The target was the TnsA endonuclease N-terminal domain-containing protein from Paenibacillus, and the sequence used may represent one domain of it. Its site combined a histidine-rich stretch with a helix bearing hydrophobic and charged side chains. The binder was a 63-residue miniprotein with two helices.

Target sequence: MSYDWSNLDWKEEDHLYAPKRKVNNRNSHQHPHIIGSFYSHKMERLVEYESLGERLFYYYLELDHSVVRYYVQPVEILIHNLGEESWNHTPDTLVFRENTIPFLYQVKHEPEVERNERLEQVNNICEGYAQSHGWKYLVIYPKMMSFYVLEA

Starting binder sequence: QMTKEELKEIFEGDLGQAIRSYEIAKEEYKDSKDEKEREDLKSDMEELKEFRDFLIRRIRKLE

The two are predicted to dock like this:
């Protein structure tokens, strides 16, 4: 298995992991003033975000020398609960780093205070999905991380 | 590899956008009579202010 991404042209990956949701409709978005976009030097294109936590995470990705490329809203994962309607969940970011496997990230504002069985089920399904692709799945809290790391 | 100057420009662009978004949300808040909408707008304004302050601090560290 090769982890040298530096000479890849990314054409297939750009197609596979193109953003699965658009965030450009202010009339249908609950927090239209939070959403936005920025020019990513690593992706060489505009990247959209739905929360400021995501935007903070993307600063991390742009500054991290090991990060080669990343895809926002990269995949749709079917969440299937017995007795309930199935729905598609889109994790926030798929990140390609030098010398390691890709990481699939879900960005959250803060850790749960109490056990959240539904969230645990979603995370377990996402972890299984990532494993089946040879990826790692992580939940990350950029607002807490950004204050700690970026403030230093 | 991103230079300090390029990073500063990114932060400054985001700062300008955050300021504009805050002002638009503020005007909508003044005009809104829907209690839920007002609470959402107030929450957005507070988050945009925190982000603005963060960006100002980052820009200062770059000069």
């Amino acid at each position: 298995m090769s982890y040298d991404w530096s000479n890849l042209d990314w054409k297939e990956e750009d197609h596979l992991y193109a953003p699965k949701r658009k965030v450009n409709n202010r009339n249908s978005h609950q927090h239209p003033h939070i959403i936005g976009s920025f020019y990513s030097h690593k992706m060489e294109r505009l990247v959209e975000y739905e929360s400021l936590g995501e935007r903070l995470f993307y600063y991390y990705l742009e500054l991290d020398h090991s990060v080669v490329r990343y895809y926002v809203q990269p995949v749709e994962i079917l969440i299937h609960n017995l007795g309930e309607e199935s729905w598609n969940h889109t994790p926030d970011t798929l990140v390609f780093r030098e010398n390691t496997i890709p990481f699939l990230y879900q960005v959250k504002h803060e850790p749960e205070v109490e056990r959240n069985e539904r969230l645990e089920q979603v995370n377990n399904i996402c972890e299984g999905y990532a494993q089946s692709h040879g990826w790692k799945y992580l939940v990350i809290y950029p607002k807490m991380m950004s204050f700690y790391v970026l403030e230093a | 590899q991103m230079t300090k100057e390029e990073l500063k420009e990114i932060f400054e662009g985001d700062l300008g956008q955050a300021i504009r978004s805050y002002e638009i949300a503020k005007e909508e808040y003044k005009d809104s009579k829907d209690e839920k909408e007002r609470e959402d707008l107030k929450s957005d304004m507070e988050e945009l202010k925190e982000f603005r302050d963060f960006l100002i601090r980052r820009i200062r560290k770059l000069e």

All structures and binding effects described here were predicted by computation, and none was measured in a laboratory.

At the outset, the binder's Leu7, Phe11, Phe51 and Phe54 covered the target helix around Leu52, Leu56, Tyr59 and Leu63, while its Glu28 and Asp44 reached the target's His33 and His31, respectively. Each step altered the running best, initially the starting binder, and was compared with it. All changes were in the binder.

## Step 1: Phe54 and Lys61

Phe54→Leu with Lys61→Tyr was predicted to be harmful. In the binder's second helix, Phe54 had spanned the target's Leu56, Tyr59 and Leu150, whereas the smaller leucine reached only Leu56. The new tyrosine formed a hydrogen bond to the target's Glu151, which lysine had only grazed, but this apparently did not make up for the lost hydrophobic coverage. Neither change was kept.

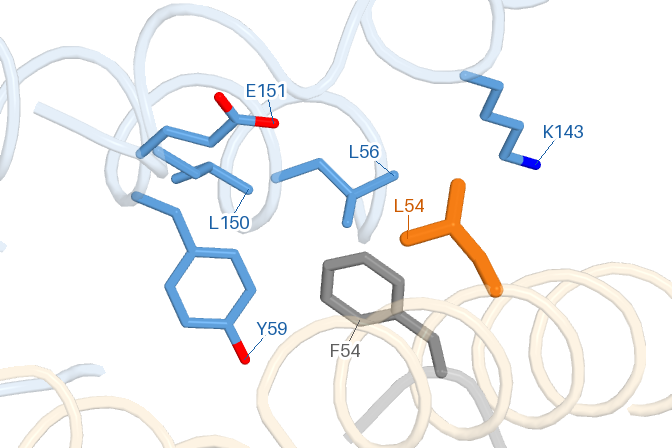
Phe54→Leu near the target's Leu56, Tyr59 and Leu150, with the old side chain gray, the new one orange and target residues blue. In every panel, a dashed line is a polar contact in that particular model; the text follows the consensus of the predictions, so the two can differ.

## Step 2: Gln1 and Leu41

The combination of Gln1→Asn and Leu41→Asp was predicted to be very harmful. At the binder's N-terminus, asparagine preserved glutamine's hydrogen bond to the target's His65. Position 41 lay at the margin of the interface in both forms, yet the binder's Ile24 and Glu28 lost the target's His33, and its Asp40 lost His31. Replacing a hydrophobic side chain with a charge may have unsettled this end of the binder. The variant was dropped.

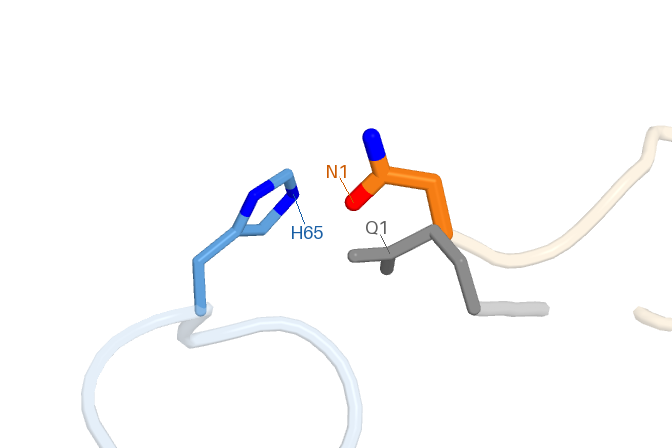
Gln1→Asn beside the target's His65.

## Step 3: Asp14 and Glu28

Asp14→Glu and Glu28→Tyr together were predicted to be severely harmful. Both sat in the first helix, where Asp14 had formed a salt bridge with the target's Arg55 and a hydrogen bond to Tyr59, and Glu28 had bonded to His33. The variant could not be placed reliably on the target, so its contacts offered no explanation. The running best stood.

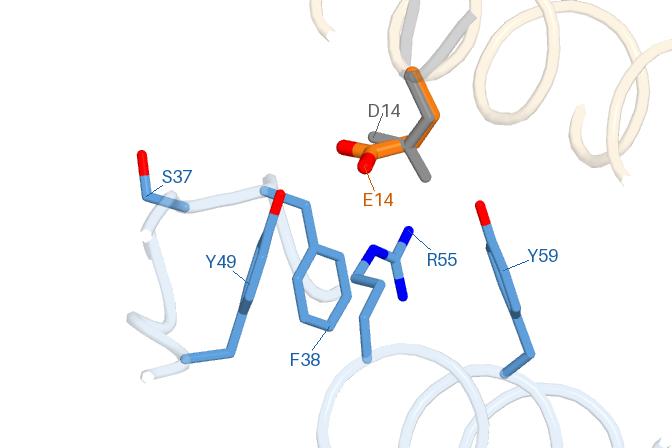
Asp14→Glu near the target's Arg55 and Tyr59, with the variant superimposed on the earlier design's pose.

## Step 4: Gln1 and Gln17

Pairing Gln1→Leu with Gln17→Asn was predicted to be harmful. Leucine still rested against the target's His65 but had no polar group to keep the hydrogen bond. In the first helix, Gln17 had brushed the target's Ile35, Gly36, Ser37 and Tyr49, and the shorter asparagine made no lasting contact. Either loss could have mattered, and both changes were set aside.

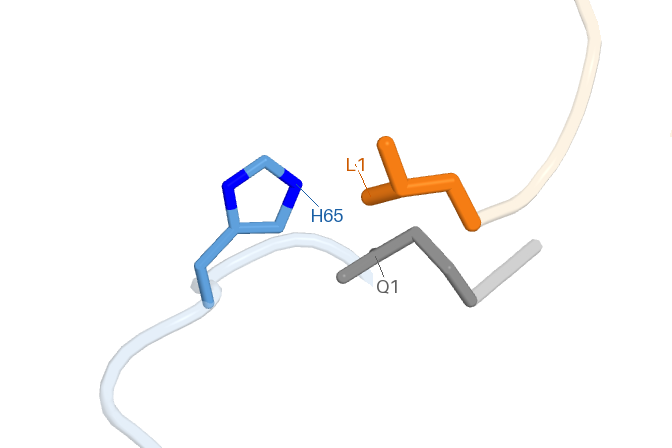
Gln1→Leu beside the target's His65.

## Step 5: Asp14, Ile24 and Leu48

Asp14→Val, Ile24→Thr and Leu48→Ser were jointly predicted to be very harmful. Valine lay against the target's Arg55, Leu56 and Tyr59 but could not reproduce aspartate's salt bridge or hydrogen bond. Threonine kept contact with the target's His33, while the small serine only skimmed Ile34, which leucine had covered. The binder moved, and its Leu7 left the target's Leu63. The variant was discarded.

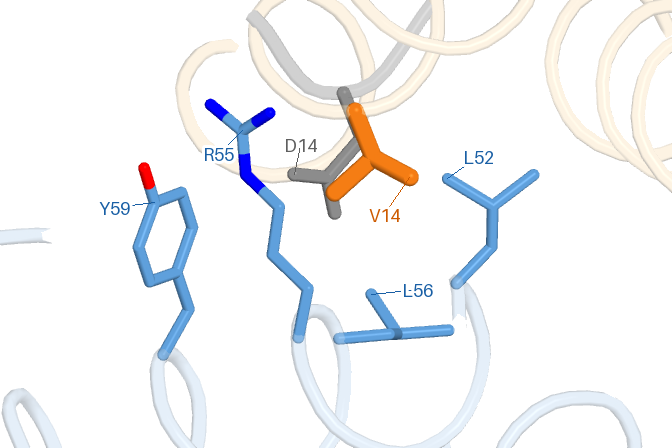
Asp14→Val near the target's Arg55, Leu56 and Tyr59, with the old binder superimposed on the new pose.

## Step 6: Gln1 and Glu28

For Gln1→Asn with Glu28→Phe, the effect was predicted to be strongly harmful. No dependable binding arrangement emerged. Phenylalanine could not have supplied glutamate's hydrogen bond to the target's His33, a plausible cause, although Asn1 had also featured in the large decline of step 2. Neither change went forward.

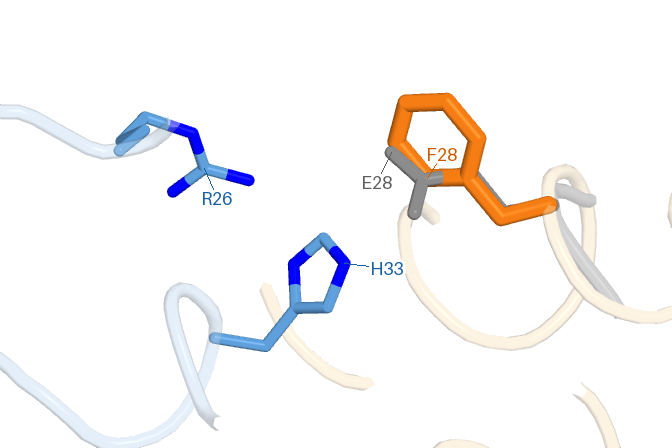
Glu28→Phe near the target's Arg26 and His33, with the variant superimposed on the earlier design's pose.

## Step 7: Asp44 and Leu48

Asp44→Ala plus Leu48→Phe was predicted to be harmful. From the second helix, Asp44 had hydrogen-bonded to the target's His31 and touched Ile34, and alanine reached neither. Phenylalanine kept leucine's contact with Ile34, but the binder's Ile24, Ala25 and Glu28 all lost the target's His33. The contacts along this stretch thus seemed to depend on one another. The running best was retained.

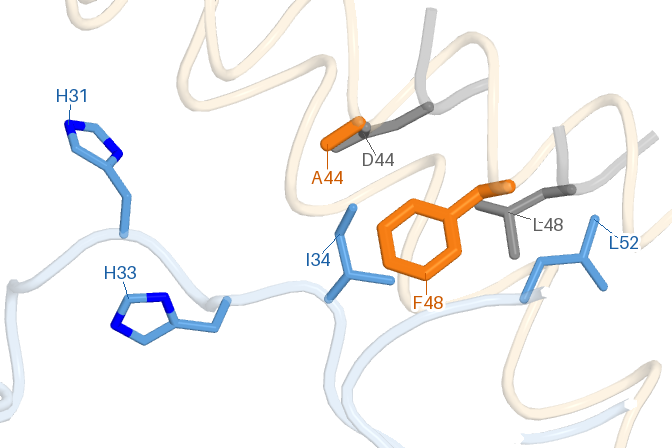
Asp44→Ala and Leu48→Phe near the target's His31, His33, Ile34 and Leu52.

## Step 8: Leu7 and Phe54

Together, Leu7→Ile and Phe54→Tyr were predicted to be very harmful. Leu7 had met the target's Leu63, and Phe54 the patch around Leu56 and Tyr59. An added hydroxyl can be costly to bury without a partner, but the variant's placement was too uncertain to support that explanation or to separate the changes. Both were abandoned.

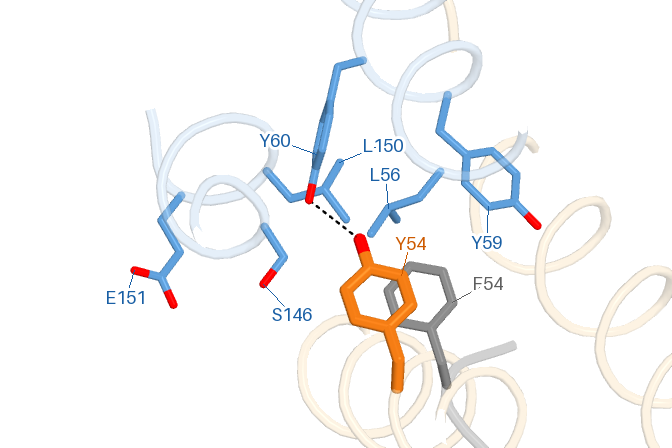
Phe54→Tyr near the target's Leu56, Tyr59 and Leu150.

## Step 9: Asp14 and Ala25

Asp14→Gln accompanied by Ala25→Gln was predicted to be severely harmful. The modelled complex was again unreliable. Glutamine at 14 lacked the charge to pair with the target's Arg55, and at 25 it may have crowded the target's His33, where alanine had fitted. Since the charged glutamate had also fared poorly at 14, aspartate's short reach may have mattered too, though every replacement came with other changes. The starting binder remained the running best.

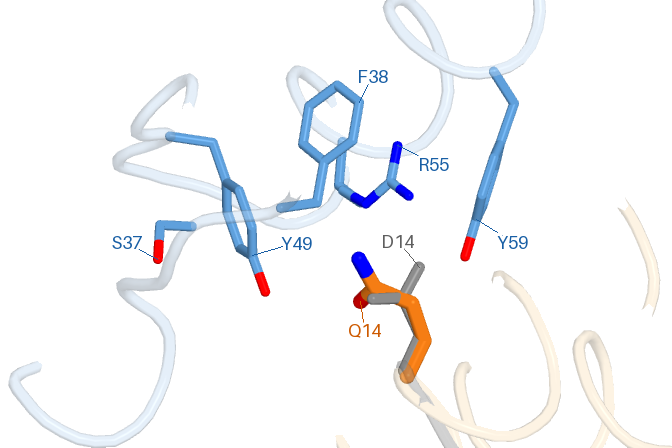
Asp14→Gln near the target's Arg55 and Tyr59, with the variant superimposed on the earlier design's pose.

## Step 10: Glu28 and Lys61

Introducing Glu28→Gln and Lys61→Tyr was predicted to be harmful. Glutamine maintained the hydrogen bond to the target's His33, and tyrosine settled against Glu151, but the binder's Phe54 lost the target's Leu150. That contact had also disappeared with Tyr61 in step 1, so the ring may have disturbed the target's C-terminal end. The missing charge at 28 was another possible cause. Neither change was adopted.

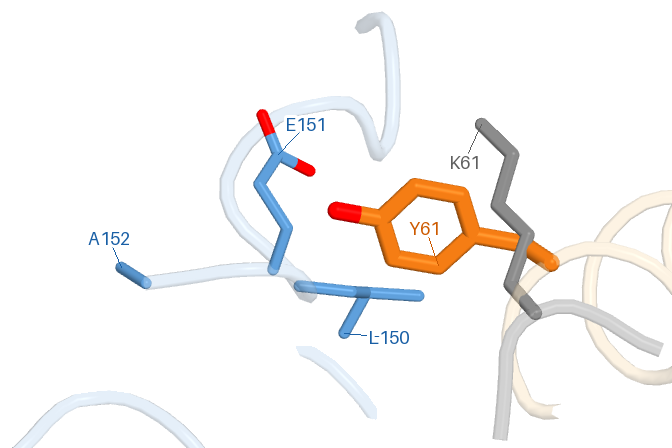
Lys61→Tyr near the target's Leu150, Glu151 and Ala152.

## Step 11: Asp44 and Leu48

Asp44→Asn with Leu48→Ile was predicted to be harmful. Although similar in size to aspartate, asparagine held neither His31 nor Ile34 of the target, suggesting that the carboxylate mattered. Isoleucine touched the target's Leu52 instead of Ile34, and the binder's Asp40 lost His31 as well. The pair was rejected.

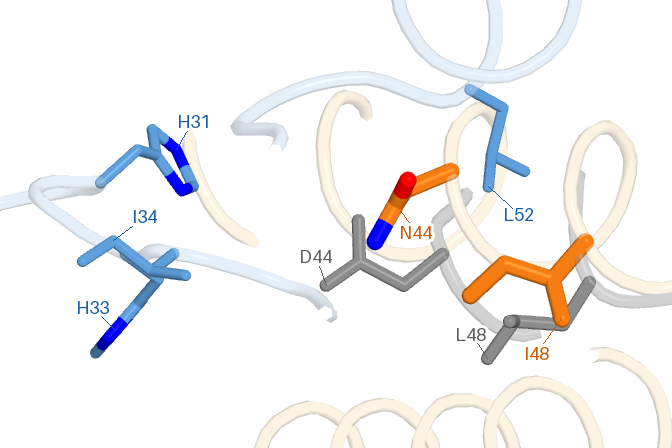
Asp44→Asn and Leu48→Ile near the target's His31, His33, Ile34 and Leu52.

## Step 12: Phe11, Gln17 and Lys61

Phe11→Glu, Gln17→Leu and Lys61→Arg were predicted to be very harmful as a set. The variant had no well-defined position on the target. Gln17 and Lys61 had made only glancing contacts, whereas Phe11 had rested on the target's Tyr59. Exchanging that ring for a charge was therefore the likeliest cause, though an unproven one. Nothing was carried forward.

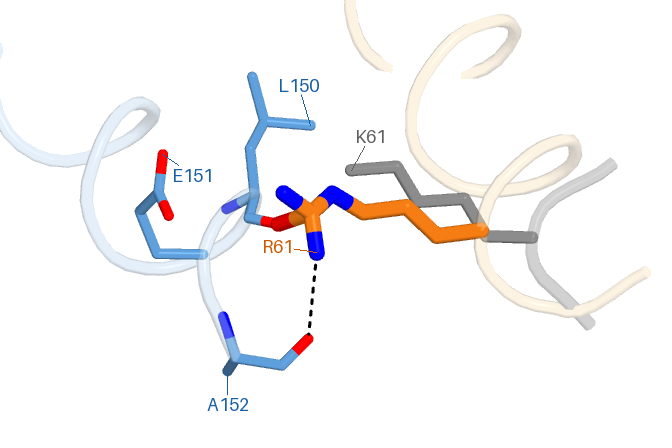
Lys61→Arg near the target's Leu150, Glu151 and Ala152.

## Step 13: Ile24, Glu28 and Leu48

The combined effect of Ile24→Met, Glu28→Ile and Leu48→Phe was predicted to be strongly harmful. All three positions had faced the target's His33 or Ile34, but no trustworthy contacts could be read for the variant. Isoleucine, tyrosine and phenylalanine at 28 had each accompanied this uncertainty, while glutamine had not, hinting that His33 favored a flexible polar partner. The running best was unchanged.

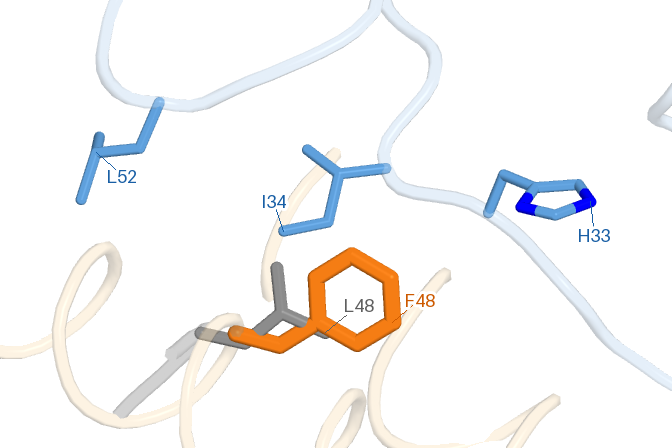
Leu48→Phe near the target's His33, Ile34 and Leu52.

## Step 14: Ile24, Asp40 and Arg58

Ile24→Thr, Asp40→Ile and Arg58→Gln were jointly predicted to be helpful. Threonine stayed against the target's His33, and isoleucine took over aspartate's contact with His31, perhaps offering the ring a better nonpolar surface. In the second helix, glutamine rested on the target's Leu150, whose backbone arginine had hydrogen-bonded. With the partners unchanged, the contacts did not reveal which change helped. All three entered the running best.

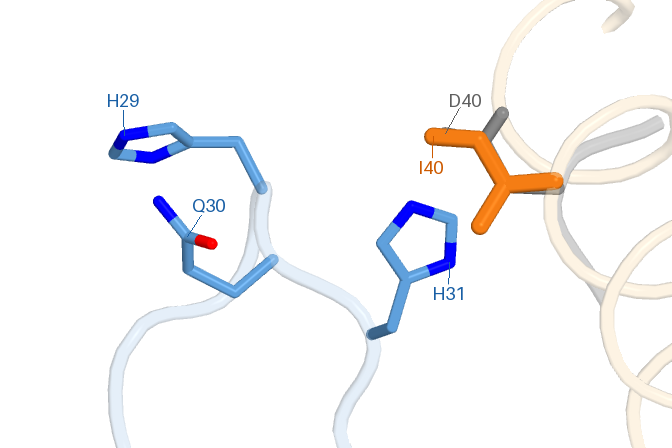
Asp40→Ile near the target's His29, Gln30 and His31.

## Step 15: Gln1 and Glu47

Gln1→Glu with Glu47→Ile was predicted to be very harmful. In the running best, Gln1 only grazed the target's His65, and glutamate lost even that. Glu47, in the second helix, had formed a salt bridge with the target's Lys143. Isoleucine still touched Lys143 and Leu52 but could not pair with the charge, which may explain why the binder shifted, separating its Asp44 from the target's His31 and its Leu7 from Leu63. Neither change was kept.

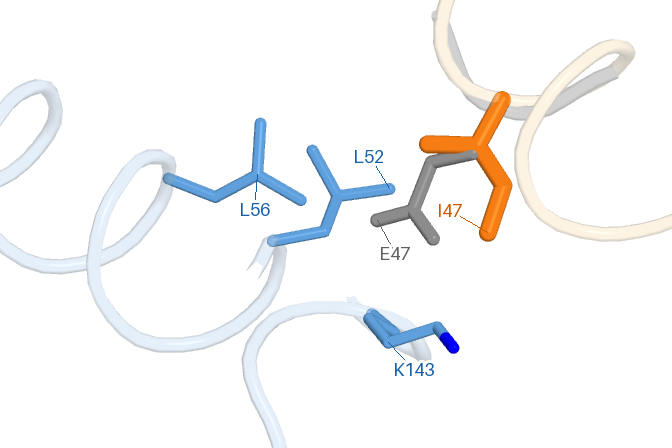
Glu47→Ile near the target's Leu52, Leu56 and Lys143, with the old binder superimposed on the new pose.

## Step 16: Leu7, Leu41 and Leu62

Making Leu7→Ile, Leu41→Glu and Leu62→Phe together was predicted to be harmful. Isoleucine preserved contact with the target's Leu63, glutamate gave up a faint contact with His33, and position 62 stayed clear of the target in both forms. These small differences did little to explain the decline, though an acid at 41 had also accompanied one in step 2. The design from step 14 stood.

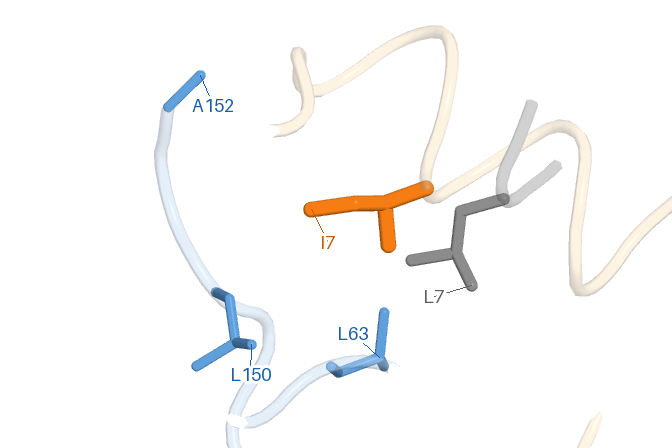
Leu7→Ile near the target's Leu63, Leu150 and Ala152.

## Step 17: Ile10 and Phe54

Ile10→Met combined with Phe54→Trp was predicted to be helpful. In the first helix, Ile10 had only skimmed the target, whereas the longer methionine lay against its Phe38 and Tyr59. Tryptophan kept phenylalanine's contacts with the target's Leu56 and Tyr59, extended to Met144, and hydrogen-bonded to the backbone of Met145, a bond neither leucine nor phenylalanine side chains could offer.

The binder repositioned, its Phe51 leaving the target's Tyr59 while its Phe11 gained Phe147 and its Gln17 bonded to Tyr49. Broader hydrophobic coverage probably contributed, but the credit could not be divided. Both changes joined the running best.

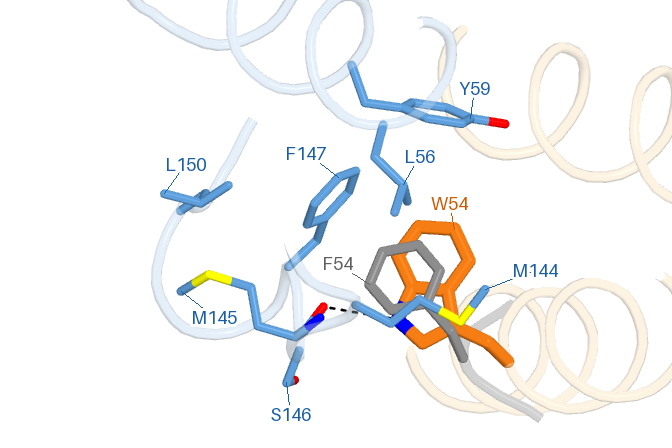
Phe54→Trp near the target's Leu56, Tyr59, Met144 and Met145.

## The resulting design

The best design overall came from step 17 and carried Ile10→Met, Ile24→Thr, Asp40→Ile, Phe54→Trp and Arg58→Gln. It was predicted to be far better than the starting binder, with a confidently modelled interface.

Final binder sequence: QMTKEELKEMFEGDLGQAIRSYETAKEEYKDSKDEKEREILKSDMEELKEFRDWLIRQIRKLE

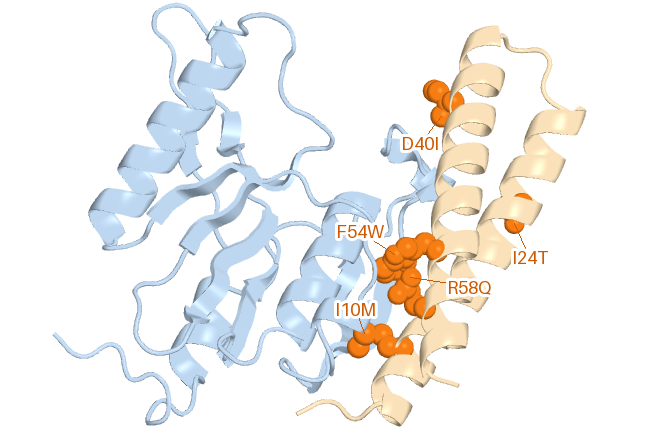
The whole final complex, with the target pale blue, the binder pale orange and side chains that differ from the start as orange spheres.

## What the predictions favored

The predictions favored large hydrophobic side chains around the target's Tyr59 and its neighbors: the binder's Leu7, Met10, Phe11, Phe51 and Trp54, the last also supplying a hydrogen bond to the target's backbone. Beside them, they favored a short acid at binder position 14 to engage the target's Arg55 and Tyr59.

Along the histidine-rich stretch, the preferred binder residues were Glu28 and Asp44 for hydrogen bonds to the target's His33 and His31, compact Thr24 and Ala25 against His33, Ile40 against His31, and Glu47 and Leu48 against Ile34. At the edges, polar Gln1, Gln17, Gln58 and Lys61 supplied further hydrogen bonds.

The predictions disfavored designs that replaced the binder's acids at 14, 28, 44 or 47, even conservatively where that was tried, as well as those with an acid at 11 or 41, leucine or tyrosine at 54, tyrosine at 61, or any tested substitute at 1, 7 or 48. Because changes always came in groups, these preferences were inferences from combinations rather than isolated effects.